Fitting a minibinder to cytochrome b-c1 complex subunit 7

This site on cytochrome b-c1 complex subunit 7 posed a problem of mixed chemistry. Its helices presented aromatic and aliphatic side chains, which favor burial, alongside arginines and lysine, which favor water or an acidic partner. A 65-residue helical minibinder had to accommodate both. All structures and outcomes here were computed, and none was tested experimentally.

Target sequence: MQLREAAHRSLLSAALRRREMLASLWNRASTAYRAKVGRELSNHGLLYEDCLIETEEVKLALKRLPPDVLNAREQRLKRAMVLSSQIKTLPPEVAEKLDPFESYLGPYLEQVKKEKEELLLTK

Starting binder: MPHLTEVEKLGYSIYVLDIVMQDPDKVTLDEARFMIEYIRESDVDPEEAAELIEYFREIVAARQQ

Folding the sequences together gives this model.
Amino acid sequence: MQLREAAHRSLLSAALRRREMLASLWNRASTAYRAKVGRELSNHGLLYEDCLIETEEVKLALKRLPPDVLNAREQRLKRAMVLSSQIKTLPPEVAEKLDPFESYLGPYLEQVKKEKEELLLTK
Amino acid sequence: MPHLTEVEKLGYSIYVLDIVMQDPDKVTLDEARFMIEYIRESDVDPEEAAELIEYFREIVAARQQ
């Protein structure tokens, strides 16, 4: 019993050290990754939230967008598809005016997630 | 990835990032391998790219054990 418990704690300690190592790597690397993603988004005239995979929560959030916000998103996606098909990017002076991390969907995603959580509590 | 456009690759990288931010234990072997190649093909500074690649290489190693 004591040997098995000591072995289990040793494995847990090693797993925690590995997880701390990965978190440290990510903390150092995440700024560079965000910068890369931001440049690529701006070069195609996209926002980060335009590119989210359409999970059920994202689909529900998209349905709640004001029509003008949804239309602007659709126009950004159409432009990006055209640019990508032509192997082109936006001129730098246009690209730099975009804040690719501006959030328009986040509030609706939070709303959808809270509603889902409330539904689970009524079971 | 020669069949994916640059926009599709960007979108998939954002998908994997979202998993990393929520729960890195859910990043799959294929997703980590994609990120390694995507970063290698990018214009990210070599020193920064090496750190990003090391991060995903550690995940690949963990999934193969």

Each variant was compared with the parent sequence, meaning the best design up to that point, and every replacement was in the binder.

The first variant, L10V with E58K, seemed in the prediction to bind about as strongly as the parent sequence, which was retained. In the first helix, the smaller valine still reached target Glu40 and Leu41. In the third, lysine gave up the glutamate's salt bridge to target Arg18, suggesting that this pairing was dispensable here.

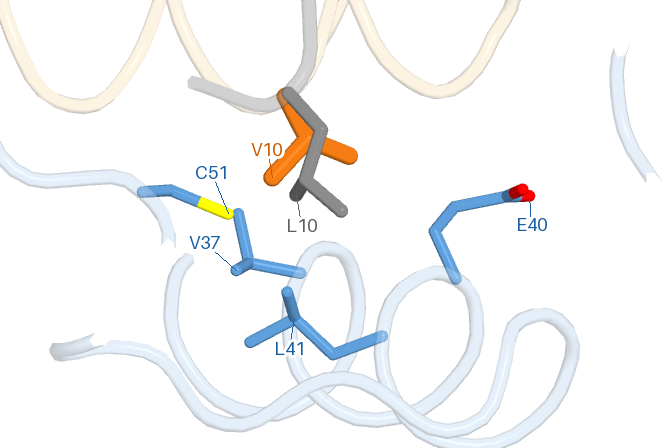
L10V near target Val37, Glu40 and Leu41, with the old side chain gray, the new one orange and target residues blue. Dashes in these pictures mark polar contacts in a single prediction; the description keeps to bonds found in a majority of the models.

L10M with second-helix M35Y yielded a looser predicted binder. The original side chains had rested against target Leu41 and Tyr33, respectively, but the variant had no reliable placement from which to read new contacts.

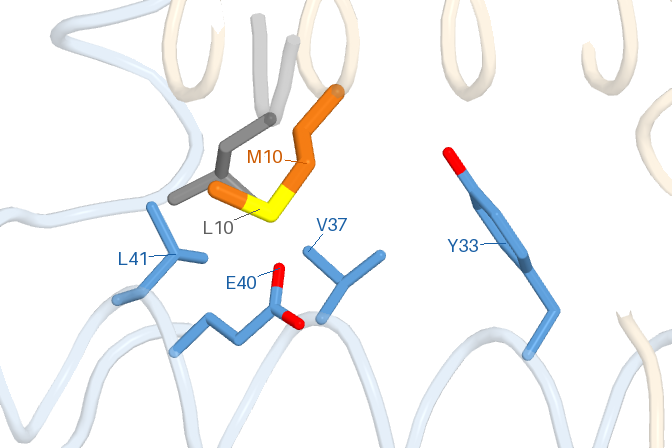
L10M near target Val37, Glu40 and Leu41.

Where I14T and A62E were made, predicted affinity slipped. Binder Ile14 had nestled against target Val37, Tyr48 and Cys51, while binder Ala62 only grazed target Arg18. The modelled arrangement was too uncertain to explain the loss.

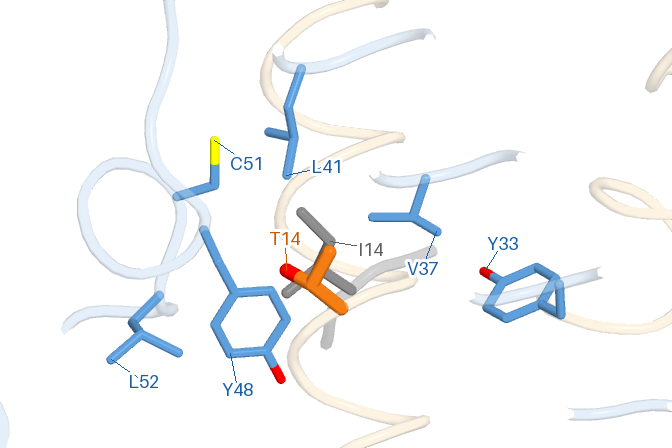
I14T near target Val37, Tyr48 and Cys51.

Binding-wise, the L10F and A62G variant was predicted to be impaired. A ring might have crowded target Glu40 and Leu41, or glycine might have loosened the third helix, but no dependable complex emerged to settle it.

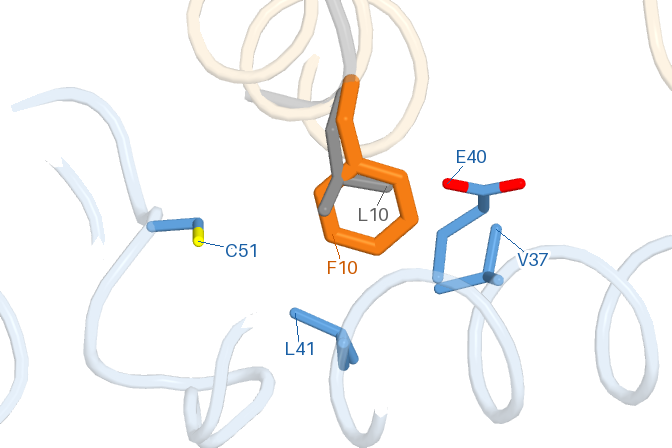
L10F, laid onto the parent's pose, near target Glu40 and Leu41.

The predicted effect of I14T with Y15Q was much stronger binding, and this became the parent sequence. Threonine kept isoleucine's packing partners. Glutamine stayed against target Ile53, as tyrosine had, and its amide added a hydrogen bond to the backbone of target Cys51. Binder Asp18 also began hydrogen bonding to target Tyr48. These polar links plausibly helped seat the first helix, although neither replacement was tested alone. I14T had accompanied a loss earlier, so context mattered.

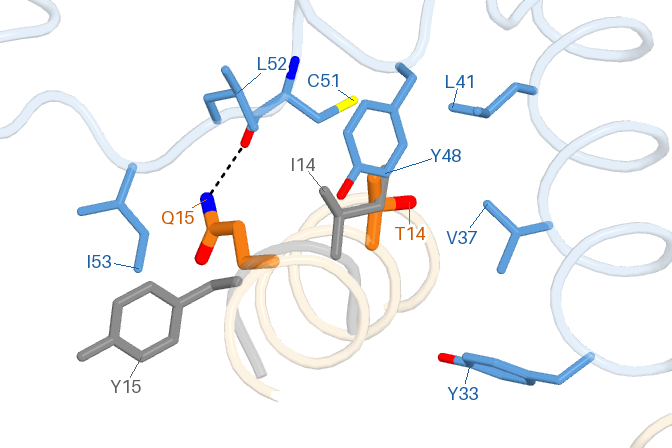
I14T and Y15Q near target Val37, Tyr48, Cys51 and Ile53.

The T14M and Y38D variant appeared in the model to bind less strongly than the parent sequence. Methionine kept threonine's neighbors, and the second-helix aspartate traded tyrosine's hydrogen bonds and packing for a salt bridge to target Lys36. However, binder Gln15 lost its bond to target Cys51, perhaps because the longer methionine nudged the helix.

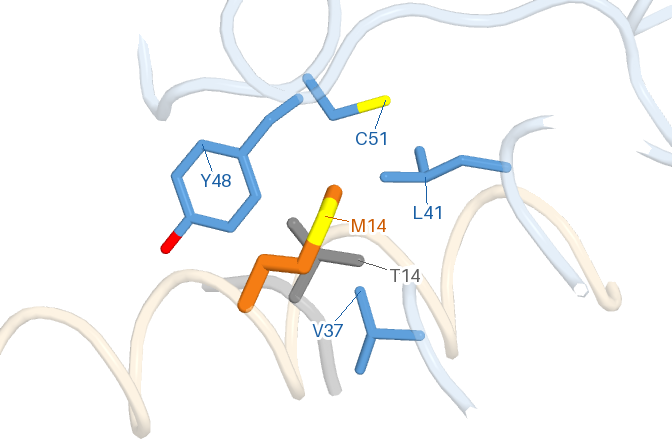
T14M near target Val37, Tyr48 and Cys51.

D18S with D25E yielded a looser binder in the prediction. Serine hardly reached target Tyr48 and Leu52, giving up the aspartate's hydrogen bonds to the former. In the binder's loop, Glu25 failed to keep the salt bridge to target Arg19. Either loss could have mattered.

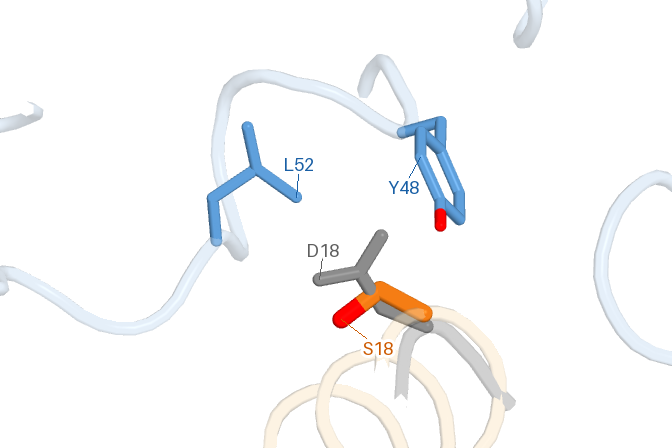
D18S near target Tyr48 and Leu52.

Where V44I and A62E were made, predicted affinity climbed, and both were carried forward. The loop isoleucine lay against target Lys36 as valine had, while neighboring binder Asp43 gained a salt bridge to that lysine. Binder Glu62 reached target Arg18 for another. Better charge pairing was a reasonable explanation, though A62E had not helped enough to rescue the earlier I14T variant.

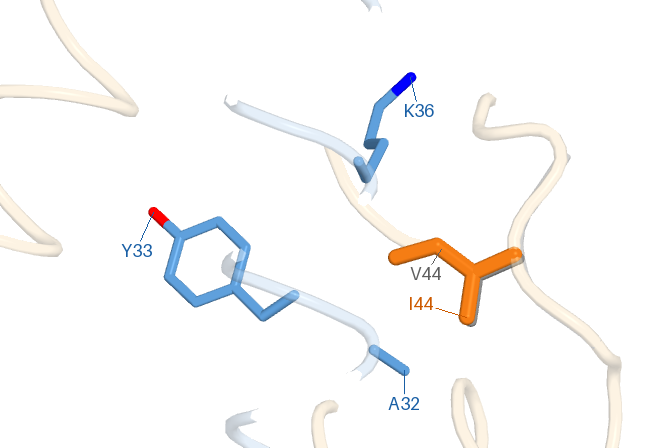
V44I near target Ala32, Tyr33 and Lys36.

Binding-wise, V7L with D25E was predicted to be severely impaired. Leucine added target Ala80 and Met81 to valine's contacts with His44 and Ser84, but the binder shifted, losing its hydrogen bond to target Cys51 and the loop's bridge to target Arg19. Extra bulk near the start of the helix may have levered it out of position.

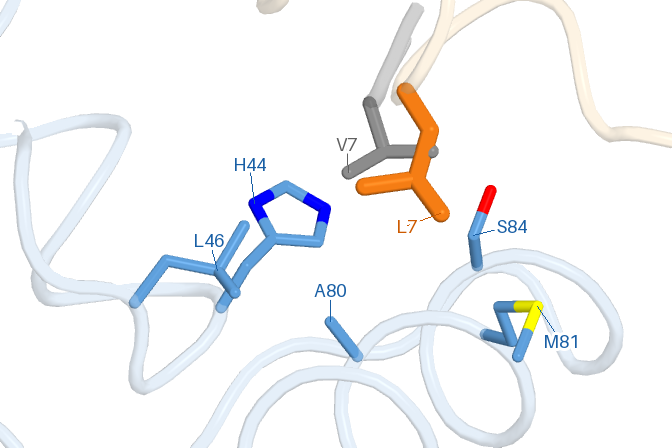
V7L near target His44, Ala80, Met81 and Ser84.

The computed effect of L17W, V20W, M35W and Y55F was much weaker binding. Binder Leu17 had fitted among target Trp26, Tyr33, Val37 and Tyr48. The three tryptophans all touched target Trp26 in a different binding arrangement, and binder Phe55 lost the tyrosine's hold on target Leu22, Leu25 and Trp26. The original fit probably could not accommodate so much bulk.

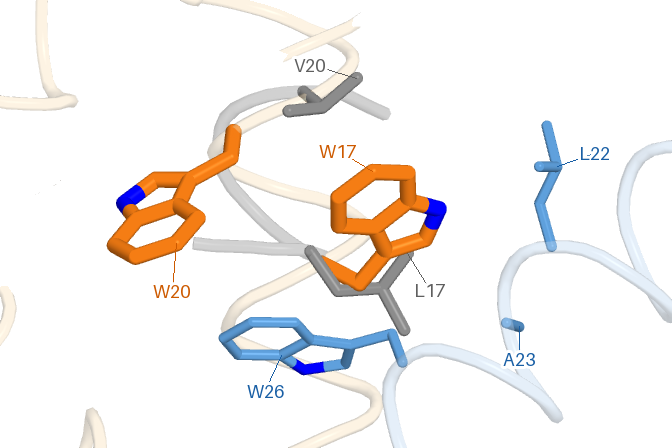
L17W and V20W near target Leu22, Ala23 and Trp26, with the old binder laid onto the new pose.

The M21R and V60I variant seemed, by prediction, to bind far less strongly than the parent sequence. Binder Met21 had covered target Trp26, whereas arginine merely brushed target Tyr48. Binder position 60 made no consistent contact either way, making the lost methionine packing the likelier cause.

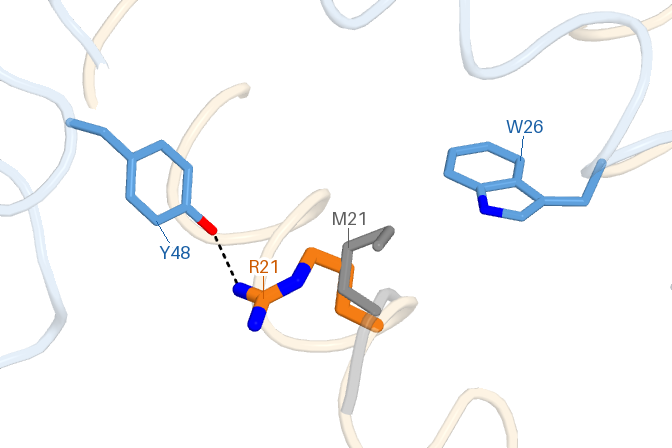
M21R near target Trp26 and Tyr48.

D18S with D25E, applied to the updated parent sequence, again yielded a looser predicted binder. This time binder Glu25 kept the bridge to target Arg19, but serine still lost the hydrogen bonds to target Tyr48, and binder Met21 left target Trp26. That pointed toward D18S as the more costly replacement.

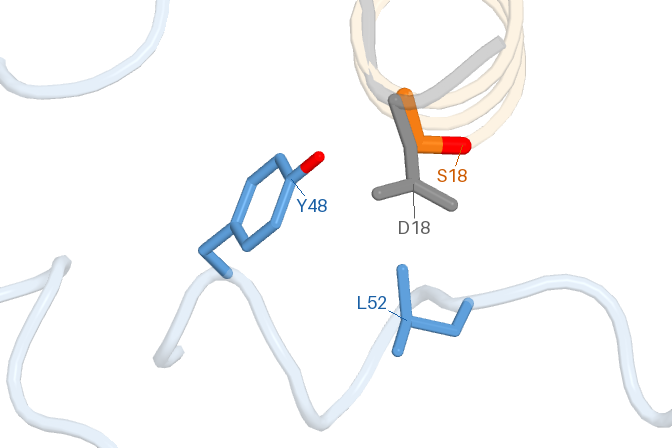
D18S beside target Tyr48 and Leu52.

Where T5S, S13A, D25E and E51D were made, predicted affinity climbed, giving a new parent sequence. Binder position 5 remained barely in reach of target Ser84, alanine preserved the backbone hydrogen bond to target Tyr33, and binder Asp51 still paired with target Arg28. The bridge to target Arg19 faded, while binder Leu17 gained target Arg34 as a neighbor. Alanine may have steadied the first helix, but the contacts did not clearly explain the gain.

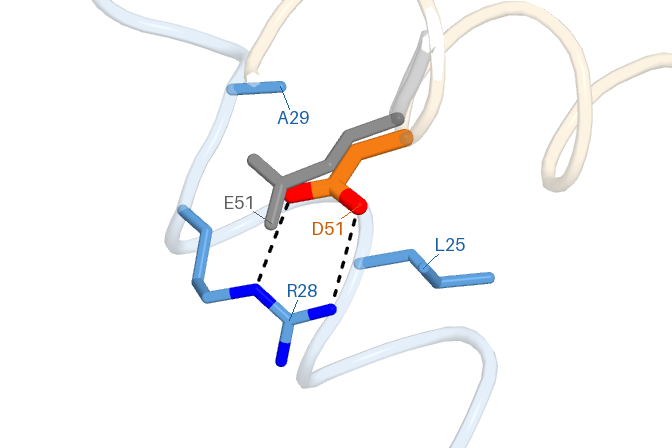
E51D near target Leu25, Arg28 and Ala29.

Binding-wise, T14R with Y55A was predicted to be badly impaired, with no trustworthy placement. A long, charged arginine presumably suited the space beside target Val37 and Tyr48 poorly, and alanine removed the ring that had covered target Leu22, Leu25 and Trp26.

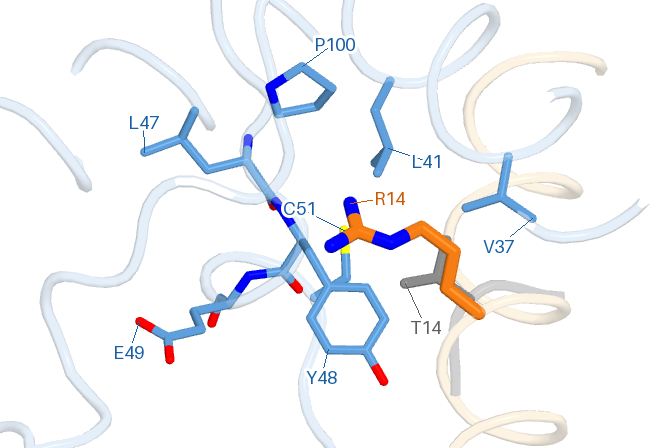
T14R, laid onto the parent's pose, near target Val37, Tyr48 and Cys51.

The modelled effect of D18I with E25R was weaker binding. Isoleucine touched target Tyr48 but could not reproduce the aspartate's hydrogen bonding, and binder Gln15 lost its bond to target Cys51. Arginine found no steady partner where glutamate had grazed target Arg19. As with serine, losing the polar anchor seemed a plausible cause.

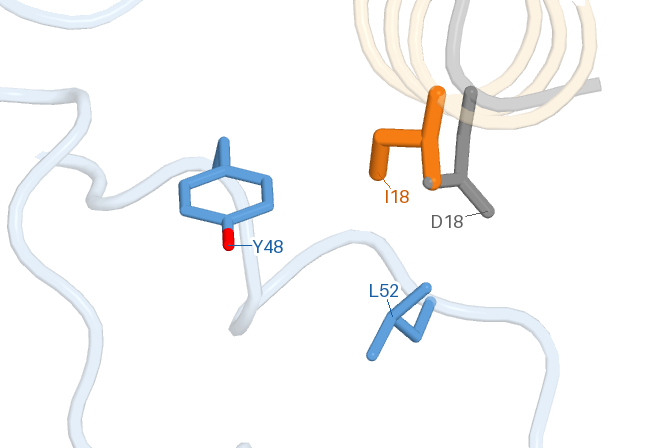
D18I near target Tyr48 and Leu52.

The Q15R, V20I, E25K and E62Q variant appeared in the model to bind about as strongly as the parent sequence, which stayed in place. Arginine exchanged the bond to target Cys51 for packing against target Leu52 and Ile53, and isoleucine remained on target Trp26. Lysine had no lasting contact, and glutamine surrendered the bridge to target Arg18. Neither lost polar link was therefore essential, though new packing may have compensated.

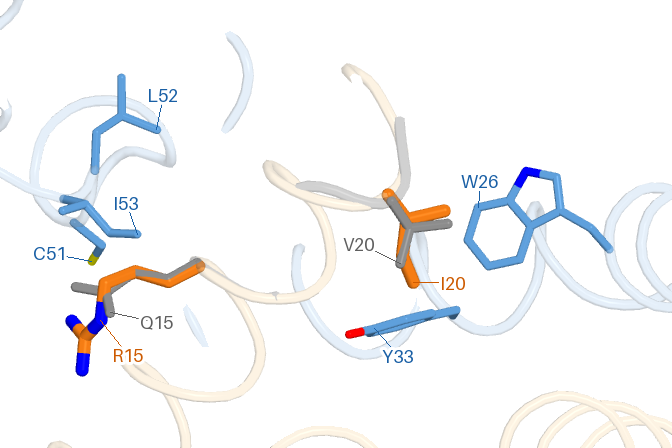
Q15R and V20I near target Trp26, Cys51, Leu52 and Ile53.

M21I with S42G yielded a much looser predicted binder. Isoleucine, like arginine before it, missed target Trp26, while binder loop position 42 scarcely touched target Lys36 before or after. Methionine's flexible reach seemed to matter beyond hydrophobicity alone, though glycine could also have loosened the loop.

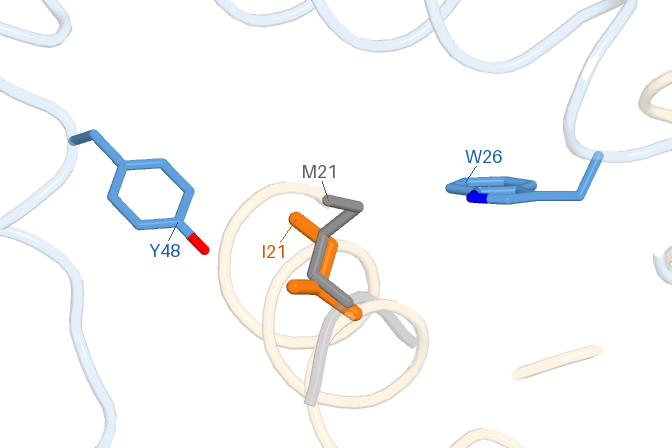
M21I near target Trp26 and Tyr48.

Where L17N and V20F were made, predicted affinity fell steeply. Phenylalanine still met target Trp26, but asparagine lost nearly all of leucine's packing there and against target Tyr33, Arg34, Val37 and Tyr48. A polar amide probably suited that largely nonpolar pocket poorly.

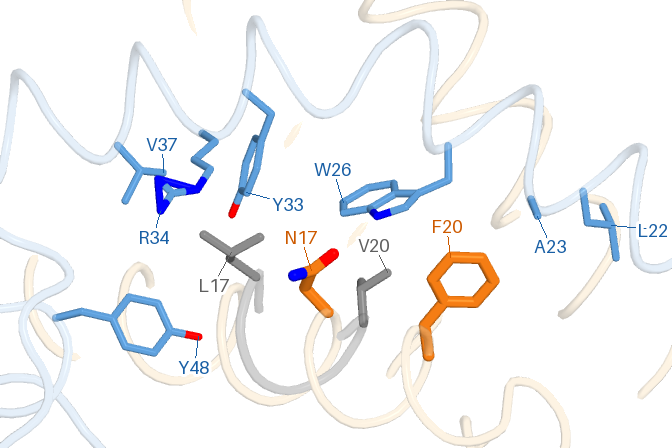
L17N and V20F near target Trp26, Tyr33, Val37 and Tyr48.

The best design overall carried T5S, S13A, I14T, Y15Q, D25E, V44I, E51D and A62E. It had a confidently modelled interface and was predicted to bind far more strongly than the start.

Final binder: MPHLSEVEKLGYATQVLDIVMQDPEKVTLDEARFMIEYIRESDIDPEEAADLIEYFREIVAERQQ

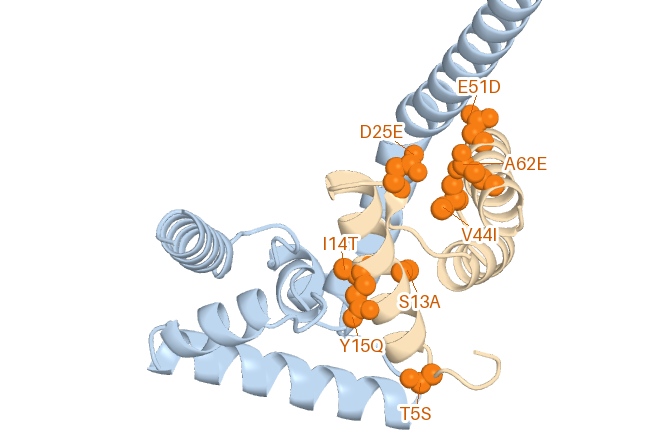
The final complex, with the target pale blue, the binder pale orange and side chains differing from the start as orange spheres.

Although replacements were always tested in combination, the predictions favored a closely fitted nonpolar center: binder Leu17 among the target's aromatics, binder Met21 and a modest aliphatic residue at position 20 against target Trp26, and binder Tyr55 over target Leu22 and Leu25. Along the first helix, they favored compact side chains at binder positions 7 and 14, leucine or valine at 10, and Asp18 hydrogen bonded to target Tyr48. Binder Gln15 and the acids facing target Arg18, Arg28, Lys36 and Arg39 suited the rim, although glutamine and the Arg18 pairing proved exchangeable. The changes to avoid, on these predictions, were added bulk at binder positions 7, 10 and 14, oversized or polar residues at 17, and removal of binder Asp18, Met21 or Tyr55.